# Nanobody swaps against a winged helix-turn-helix protein

The target was a winged helix-turn-helix domain-containing protein from Eubacteriales.

Target sequence: MDKLDYAILNVLQENQCFRKIQAITRNDIMNVLEIKKVTLHRRVNQLVLSGYIAKGLHEGREHTYYITDIGLKLLEEELG

Starting nanobody, numbered sequentially along the chain: QVQLQESGGGLVQAGGSLRLSCAASGRTLILVAMGWFRQAPGKEREFVATVNLLTDSTVYADFVKGRFTLSRDNAKNMVYLQMNSLKPEDTAVYYCGAGWEADGRYRVSAMNYWGQGTQVTVSS

Co-folded model of the target and the binder:
């Protein structure tokens, strides 16, 4: 877990993305953080595999993501 | 909860230099933007320079014109503003700002946290 991972988790928390219907796209996250799309794609996939975020409802053809209870607990423990 | 502490302000003659420092503490892992704004008496706080902490991309206000350089210590949650060729017009309180969004980091409204400010006074 590095700064980018915590930044992604925090963006989801601050946008209240806690459930499938509240999830946002990679493009939404990319715009907030102003990072390259390919960089975000890899990290989002890793965070899903680790269980810290999960896929929500589709927005058109795009996947969306929300932060899981496990991800929220990690943020609270690491950030206070 | 993030705390920002500025240092390095003071009195300097025109043409001189100062180096401002800002230390971040607390929940710093979520910060993606940090930098400097300033406020002269009777004026609104204005953008000076900010960096995207994820990419190292730096933006400067037009009035800087190469006189100021924003840098950071990659391990210490520190940003620095090296101010050269100072002018009386640079007299202001300089505030460190930080936030968890990088988009629009040239705006005061994009910063989530502020320090208490450090006075810079440039005499003629």
């Amino acid at each position: 877990m590095d700064k980018l991972d915590y930044a992604i988790l925090n963006v989801l928390q601050e946008n209240q993305c806690f459930r499938k219907i509240q999830a946002i796209t990679r493009n939404d996250i990319m715009n907030v953080l102003e990072i390259k799309k390919v960089t975000l794609h890899r990290r989002v996939n890793q965070l899903v595999l680790s269980g810290y975020i999960a896929k929500g409802l589709h927005e058109g053809r795009e996947h969306t993501y929300y932060i899981t209870d496990i991800g929220l607990k990690l943020l609270e423990e690491e950030l206070g | 909860q993030v705390q920002l502490q500025e240092s390095g302000g003071g009195l300097v003659q025109a043409g001189g230099s100062l180096r401002l420092s800002c230390a971040a503490s607390g929940r710093t892992l979520i910060l993606v933007a940090m930098g400097w704004f300033r406020q002269a008496p009777g004026k609104e706080r204005e953008f000076v320079a900010t960096v995207n902490l994820l990419t190292d991309s730096t933006v400067y206000a037009d009035f800087v014109k190469g006189r100021f350089t924003l840098s950071r210590d990659n391990a210490k949650n520190m940003v620095y503003l090296q101010m050269n060729s100072l002018k009386p017009e640079d007299t202001a309180v300089y505030y460190c700002g930080a936030g968890w969004e990088a988009d629009g980091r040239y705006r005061v409204s994009a910063m989530n946290y502020w320090g208490q400010g450090t006075q810079v006074t440039v005499s003629s």

All structures and binding effects were predicted by computation rather than measured.

## Round 1: I30N/L54Y/E101W/A102F

Before these swaps, binder Ile30 touched target Asn10 and Leu79, and binder Leu54 sat among target Lys3, Leu4, Leu33 and Ile35. In CDR3, Glu101 lay against target Val32, while Ala102 hydrogen-bonded to that residue's backbone and touched target Leu33 and Glu34.

Predicted affinity fell sharply. The variant could not be placed reliably on the target, so no contacts were available to explain the loss.

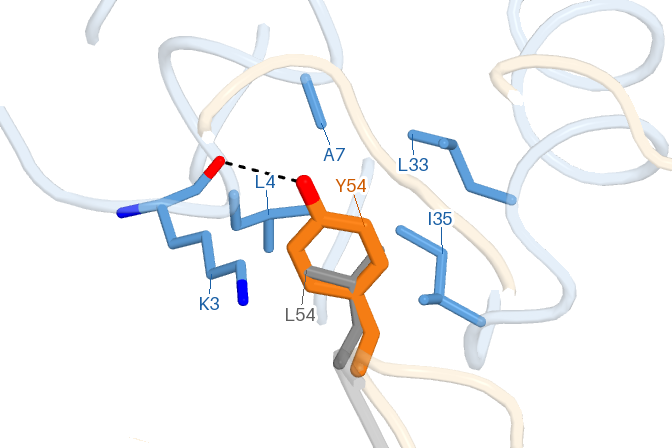
L54Y with target Lys3, Leu4, Leu33 and Ile35, showing the old side chain in gray, the new one in orange and target residues in blue. Throughout, dashed lines are the polar contacts of just the one model drawn; a bond that most other predictions lack is treated as absent in the text.

## Round 2: I30T/T55F

Binder Ile30, against target Asn10 and Leu79, became threonine, and binder Thr55, which grazed target Glu34 and Ile35, became phenylalanine. The pair was computed to be strongly unfavorable.

Thr30 traded target Leu79 for Tyr6. Phe55 met target Ile35, while binder Leu54 lost target Leu33 and Ile35. Either loss of hydrophobic contact may have mattered.

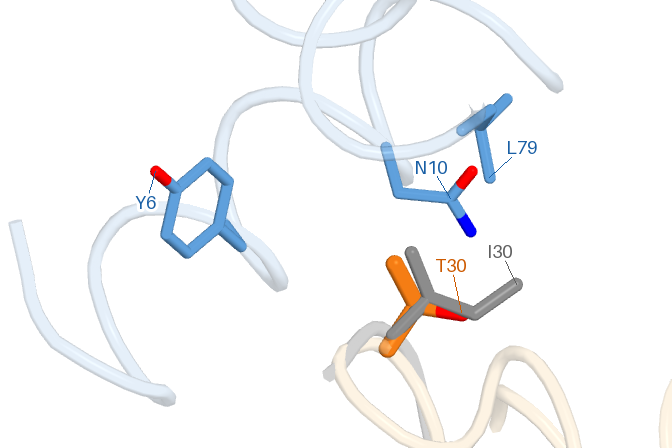
I30T with target Tyr6, Asn10 and Leu79.

## Round 3: L29M

Leu29 in CDR1 rested on target Tyr6 and hydrogen-bonded through its backbone to target Lys3. With methionine there, predicted affinity increased, and the variant became the template, the design on which further swaps were made.

Met29 lay along target Asp2, Lys3 and Tyr6. Its flexible side chain may have suited that helix in this setting, although the backbone bond was lost and binder Ile30 left target Leu79.

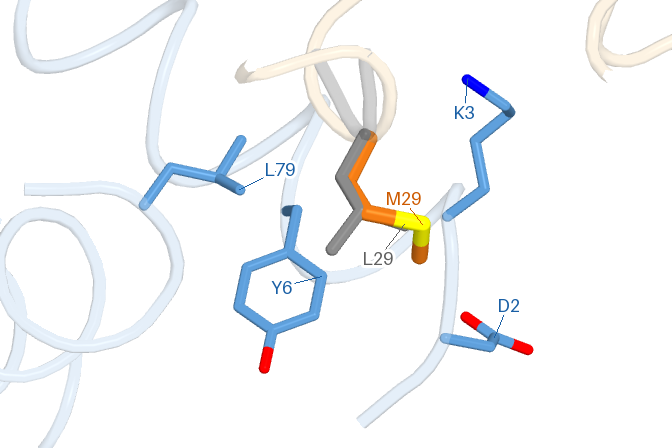
L29M with target Asp2, Lys3, Tyr6 and Leu79.

## Round 4: N52Y

Asn52 in CDR2 hydrogen-bonded to the backbone of target Leu33. Swapping it for tyrosine brought a large decrease in predicted affinity.

Tyr52 kept that bond, but binder Val32 and Ala102 lost target Leu33, and binder Asp103 lost its backbone bond to target Val32. The bulky ring probably pushed the neighboring loops away.

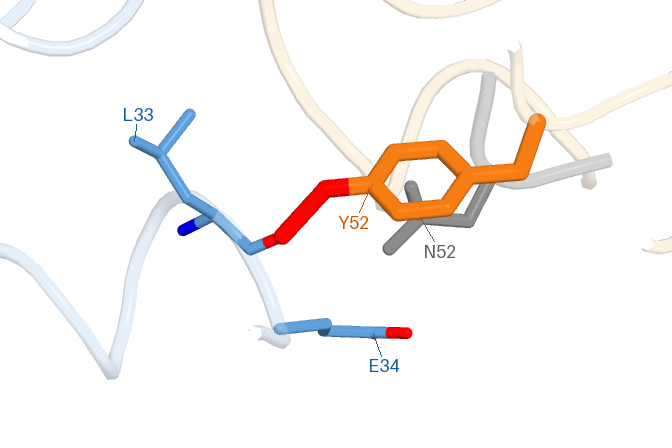
N52Y with target Leu33 and Glu34.

## Round 5: V32Y/T55H

The binder's Val32 touched target Leu33, and its Thr55 only brushed target Glu34 and Ile35. When both became larger, ring-bearing residues, predicted affinity fell steeply.

No dependable binding geometry emerged. Crowding near target Leu33 was a plausible cause, but neither swap was isolated.

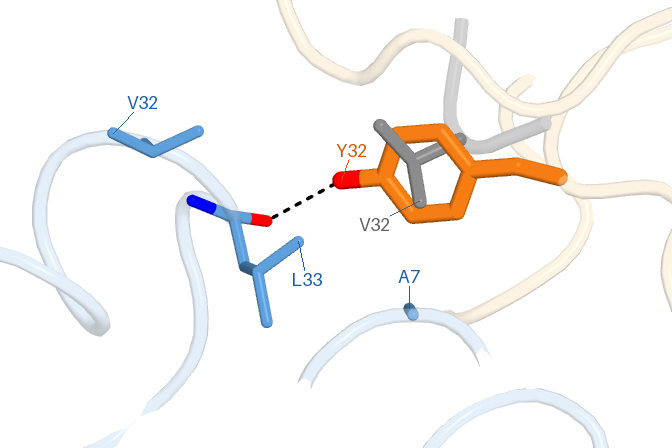
V32Y with target Ala7, Val32 and Leu33.

## Round 6: R27G/D103R

Binder Arg27 leaned on target Leu79. Binder Asp103 touched target Val32 and paired with its backbone, close to the negative charge of target Glu34. Predicted affinity rose, and both swaps entered the template.

Arg103 kept the pairing and reached target Glu34. Gly27 made little contact, but binder Met29 gained target Glu78 and binder Ile30 regained target Leu79. Relief of charge repulsion and a better-seated CDR1 could both have contributed.

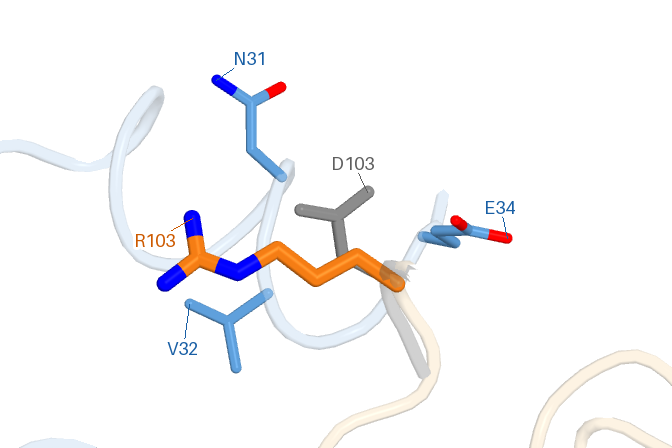
D103R with target Asn31, Val32 and Glu34.

## Round 7: W100T/E101I/A102S/Y106N

In CDR3, Trp100 touched target Glu14 and Glu101 touched target Val32. Binder Ala102 paired with the backbone of target Val32 and met target Leu33 and Glu34, while binder Tyr106 had no lasting contact. The set was computed to be favorable and was carried forward.

Thr100 hydrogen-bonded to target Glu14, and Ser102 added a hydrogen bond to target Glu34. Ile101 lay against target Val32, and Asn106 stayed uninvolved. Small hydroxyl side chains plausibly suited the carboxylates, and isoleucine the nonpolar valine, though no single swap could be credited.

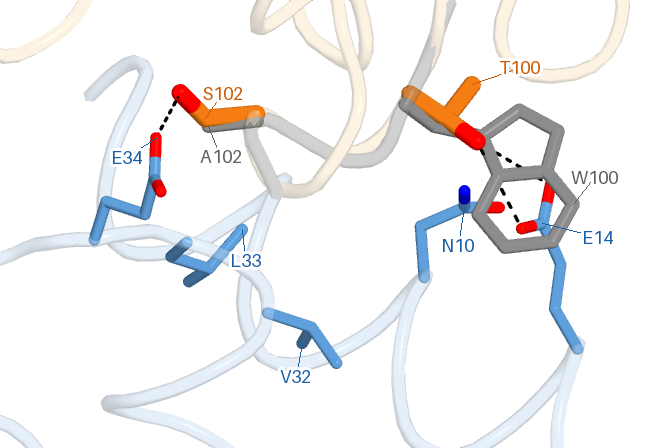
A102S and W100T with target Glu14, Val32, Leu33 and Glu34.

## Round 8: L54E

Binder Leu54 was nestled among target Lys3, Leu4, Leu33 and Ile35. With glutamate in its place, predicted affinity decreased greatly.

The complex could not be modelled with confidence. Burying a charge in this largely hydrophobic patch likely cost more than the nearby lysine could repay.

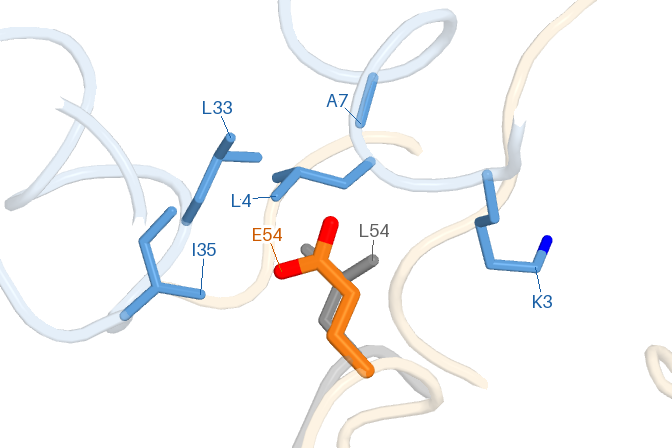
L54E laid onto the template's pose, with target Lys3, Leu4, Leu33 and Ile35.

## Round 9: I30M/R103E

Binder Ile30 contacted target Asn10 and Leu79, and binder Arg103 touched target Val32 and paired with its backbone. Predicted affinity fell, so the template stayed.

Met30 additionally reached target Tyr6 and Leu75, and Glu103 kept the arginine's contacts. The contacts alone did not explain the fall, though returning a negative charge near target Glu34 may have contributed.

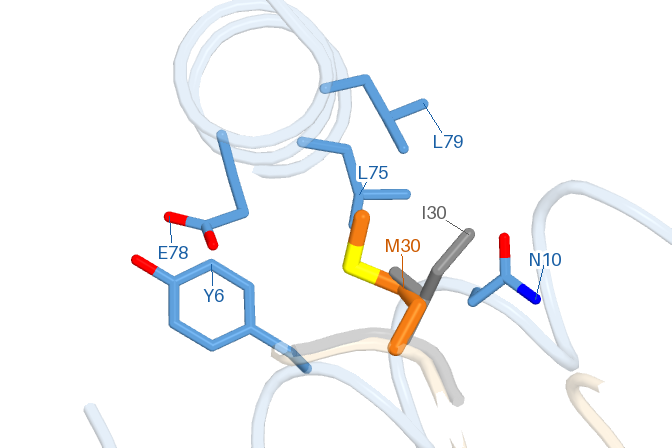
I30M with target Tyr6, Asn10, Leu75 and Leu79.

## Round 10: L54Y/R103L

Binder Leu54 filled the patch of target Lys3, Leu4, Leu33 and Ile35, while binder Arg103 held target Val32. Swapping both was computed to be highly unfavorable.

Leu103 preserved the contacts at its position. Tyr54 hydrogen-bonded to the backbone of target Lys3 and Leu4 but lost target Leu33, and binder Thr28 and Leu31 lost their backbone bonds to target Lys3. The larger ring may have displaced CDR1, though removing the arginine's charge could also have hurt.

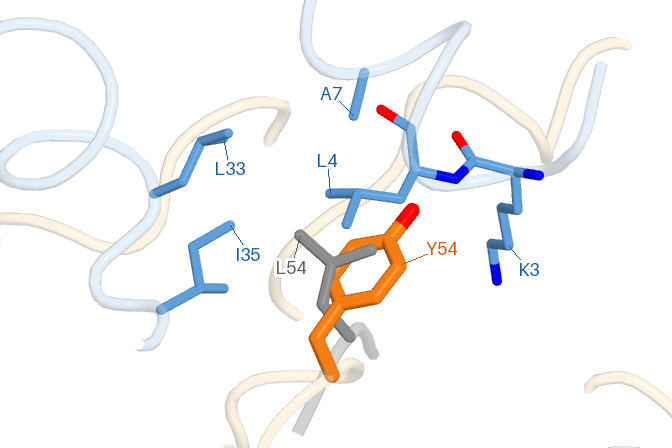
L54Y with target Lys3, Leu4, Ala7, Leu33 and Ile35.

## Round 11: M29L/L53W/T58I/R103N

Binder Met29 touched target Asp2, Lys3, Tyr6 and Glu78. Binder Leu53 met target Lys3, binder Arg103 met target Val32, and binder Thr58 had no consistent partner. Predicted affinity decreased sharply.

Leu29 lost target Asp2 but gained a backbone bond to target Glu78, and Asn103 added contacts with target Asn31 and Glu34. Trp53 still met target Lys3, and Ile58 remained idle. These changes gave no clear reason for so large a loss.

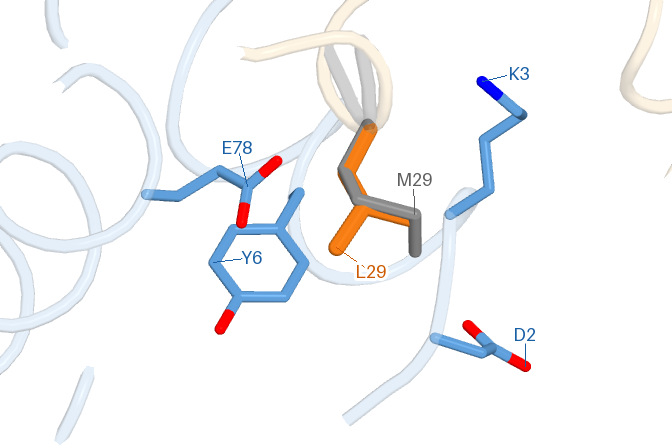
M29L with target Asp2, Lys3, Tyr6 and Glu78.

## Round 12: N52L

Leucine replaced binder Asn52, whose amide hydrogen-bonded to the backbone of target Leu33. Predicted affinity fell far below the template's.

No reliable placement was found. Leucine is similar in size, but its side chain cannot hydrogen-bond. Together with N52Y, this suggested a site needing both polarity and compactness.

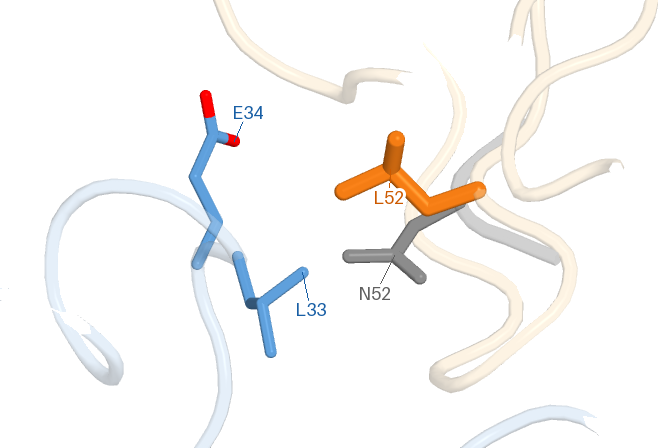
N52L with target Leu33 and Glu34.

## Round 13: G27Q/T100R

Binder Gly27 skimmed target Glu78 and Leu79, and binder Thr100 hydrogen-bonded to target Glu14. The two swaps were computed to be unfavorable.

Gln27 engaged target Glu78 and Leu79, and Arg100 formed a salt bridge with target Glu14, but binder Ile30 lost target Asn10. The new polar contacts perhaps failed to repay the cost of ordering long side chains.

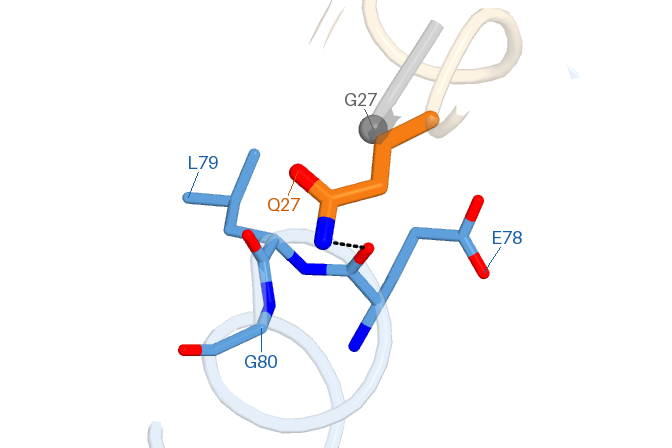
G27Q with target Glu78, Leu79 and Gly80.

## Round 14: L31Y/S102N

The backbone of binder Leu31 bonded to target Lys3. Binder Ser102 lay along target Val32, Leu33 and Glu34, hydrogen-bonding to the valine's backbone and to the glutamate. A steep fall in predicted affinity followed the swaps.

Tyr31 kept its backbone bond. Asn102 traded the bond to target Glu34 for one to the backbone of target Leu33, and binder Leu53 lost target Lys3. Added bulk at either site may have spoiled the fit.

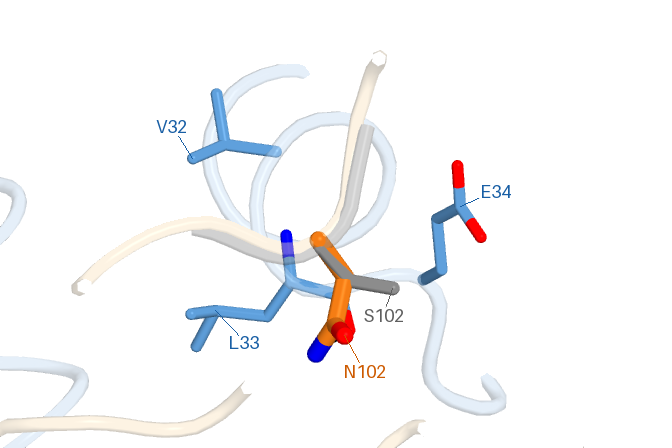
S102N with target Val32, Leu33 and Glu34.

## Round 15: L53V/I101F

Binder Leu53 rested against target Lys3, and binder Ile101 against target Val32. With the first shortened and the second enlarged, predicted affinity decreased.

Both contacts survived, and Phe101 also reached target Val11 and Glu14, leaving the decrease unexplained.

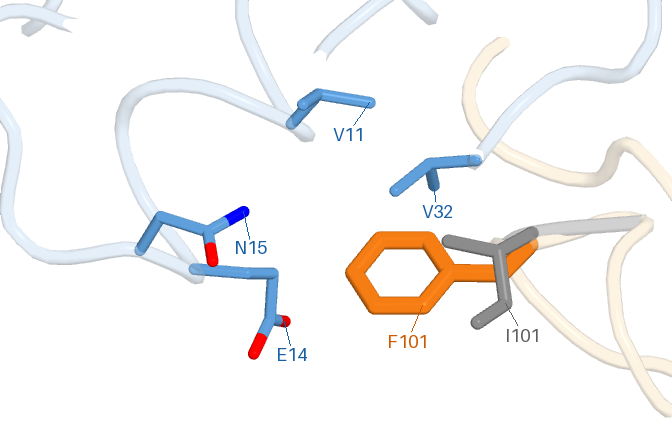
I101F with target Val11, Glu14, Asn15 and Val32.

## Round 16: M29L

Binder Met29, spread across target Asp2, Lys3, Tyr6 and Glu78, reverted to leucine. Predicted affinity was essentially unchanged, and the template kept methionine.

Leu29 again exchanged target Asp2 for a backbone bond to target Glu78. Methionine's earlier advantage apparently depended on the surrounding sequence, and the loss in round 11 probably involved the other swaps.

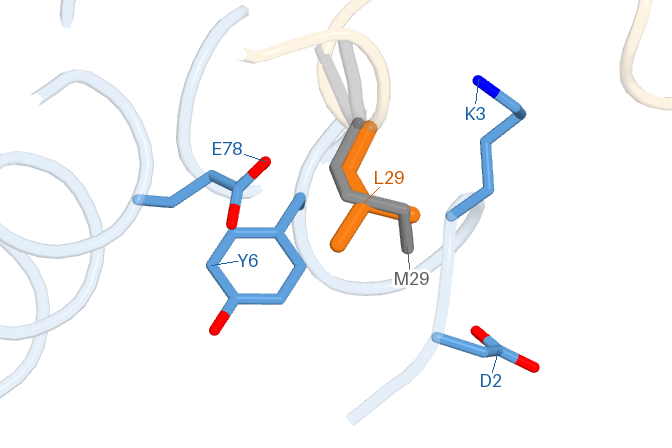
M29L with target Asp2, Lys3, Tyr6 and Glu78.

## The resulting design

The best design came from round 7 and carried R27G/L29M/W100T/E101I/A102S/D103R/Y106N. Its predicted affinity was far above the starting nanobody's, and its interface was modelled with confidence.

Final sequence: QVQLQESGGGLVQAGGSLRLSCAASGGTMILVAMGWFRQAPGKEREFVATVNLLTDSTVYADFVKGRFTLSRDNAKNMVYLQMNSLKPEDTAVYYCGAGTISRGRNRVSAMNYWGQGTQVTVSS

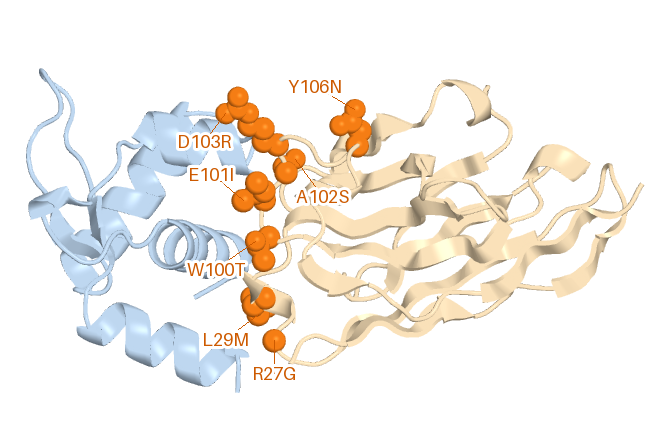
The final complex, with the target pale blue, the binder pale orange and side chains that differ from the start as orange spheres.

## What the predictions favored

In CDR2, the predictions favored leucine at 54 for the patch around target Leu4, Leu33 and Ile35, and a compact hydrogen-bond donor at 52. CDR1 held target Lys3 through the backbones of binder Thr28 and Leu31, with methionine or leucine at 29 and isoleucine at 30 covering the nearby helices.

In CDR3, the favored combination had small hydroxyl residues at 100 and 102 facing target Glu14 and Glu34, isoleucine at 101 and arginine at 103. The loop's backbone paired with target Val32, and binder Arg105 formed a salt bridge with target Glu34.

The clearest things to avoid were a negative charge at binder position 54 and a bulky or nonpolar residue at 52. Combined swaps also argued, less directly, against an acid at 103 and aromatic rings at 31, 32, 53 to 55 and 101. Extra contacts alone did not reliably raise predicted affinity.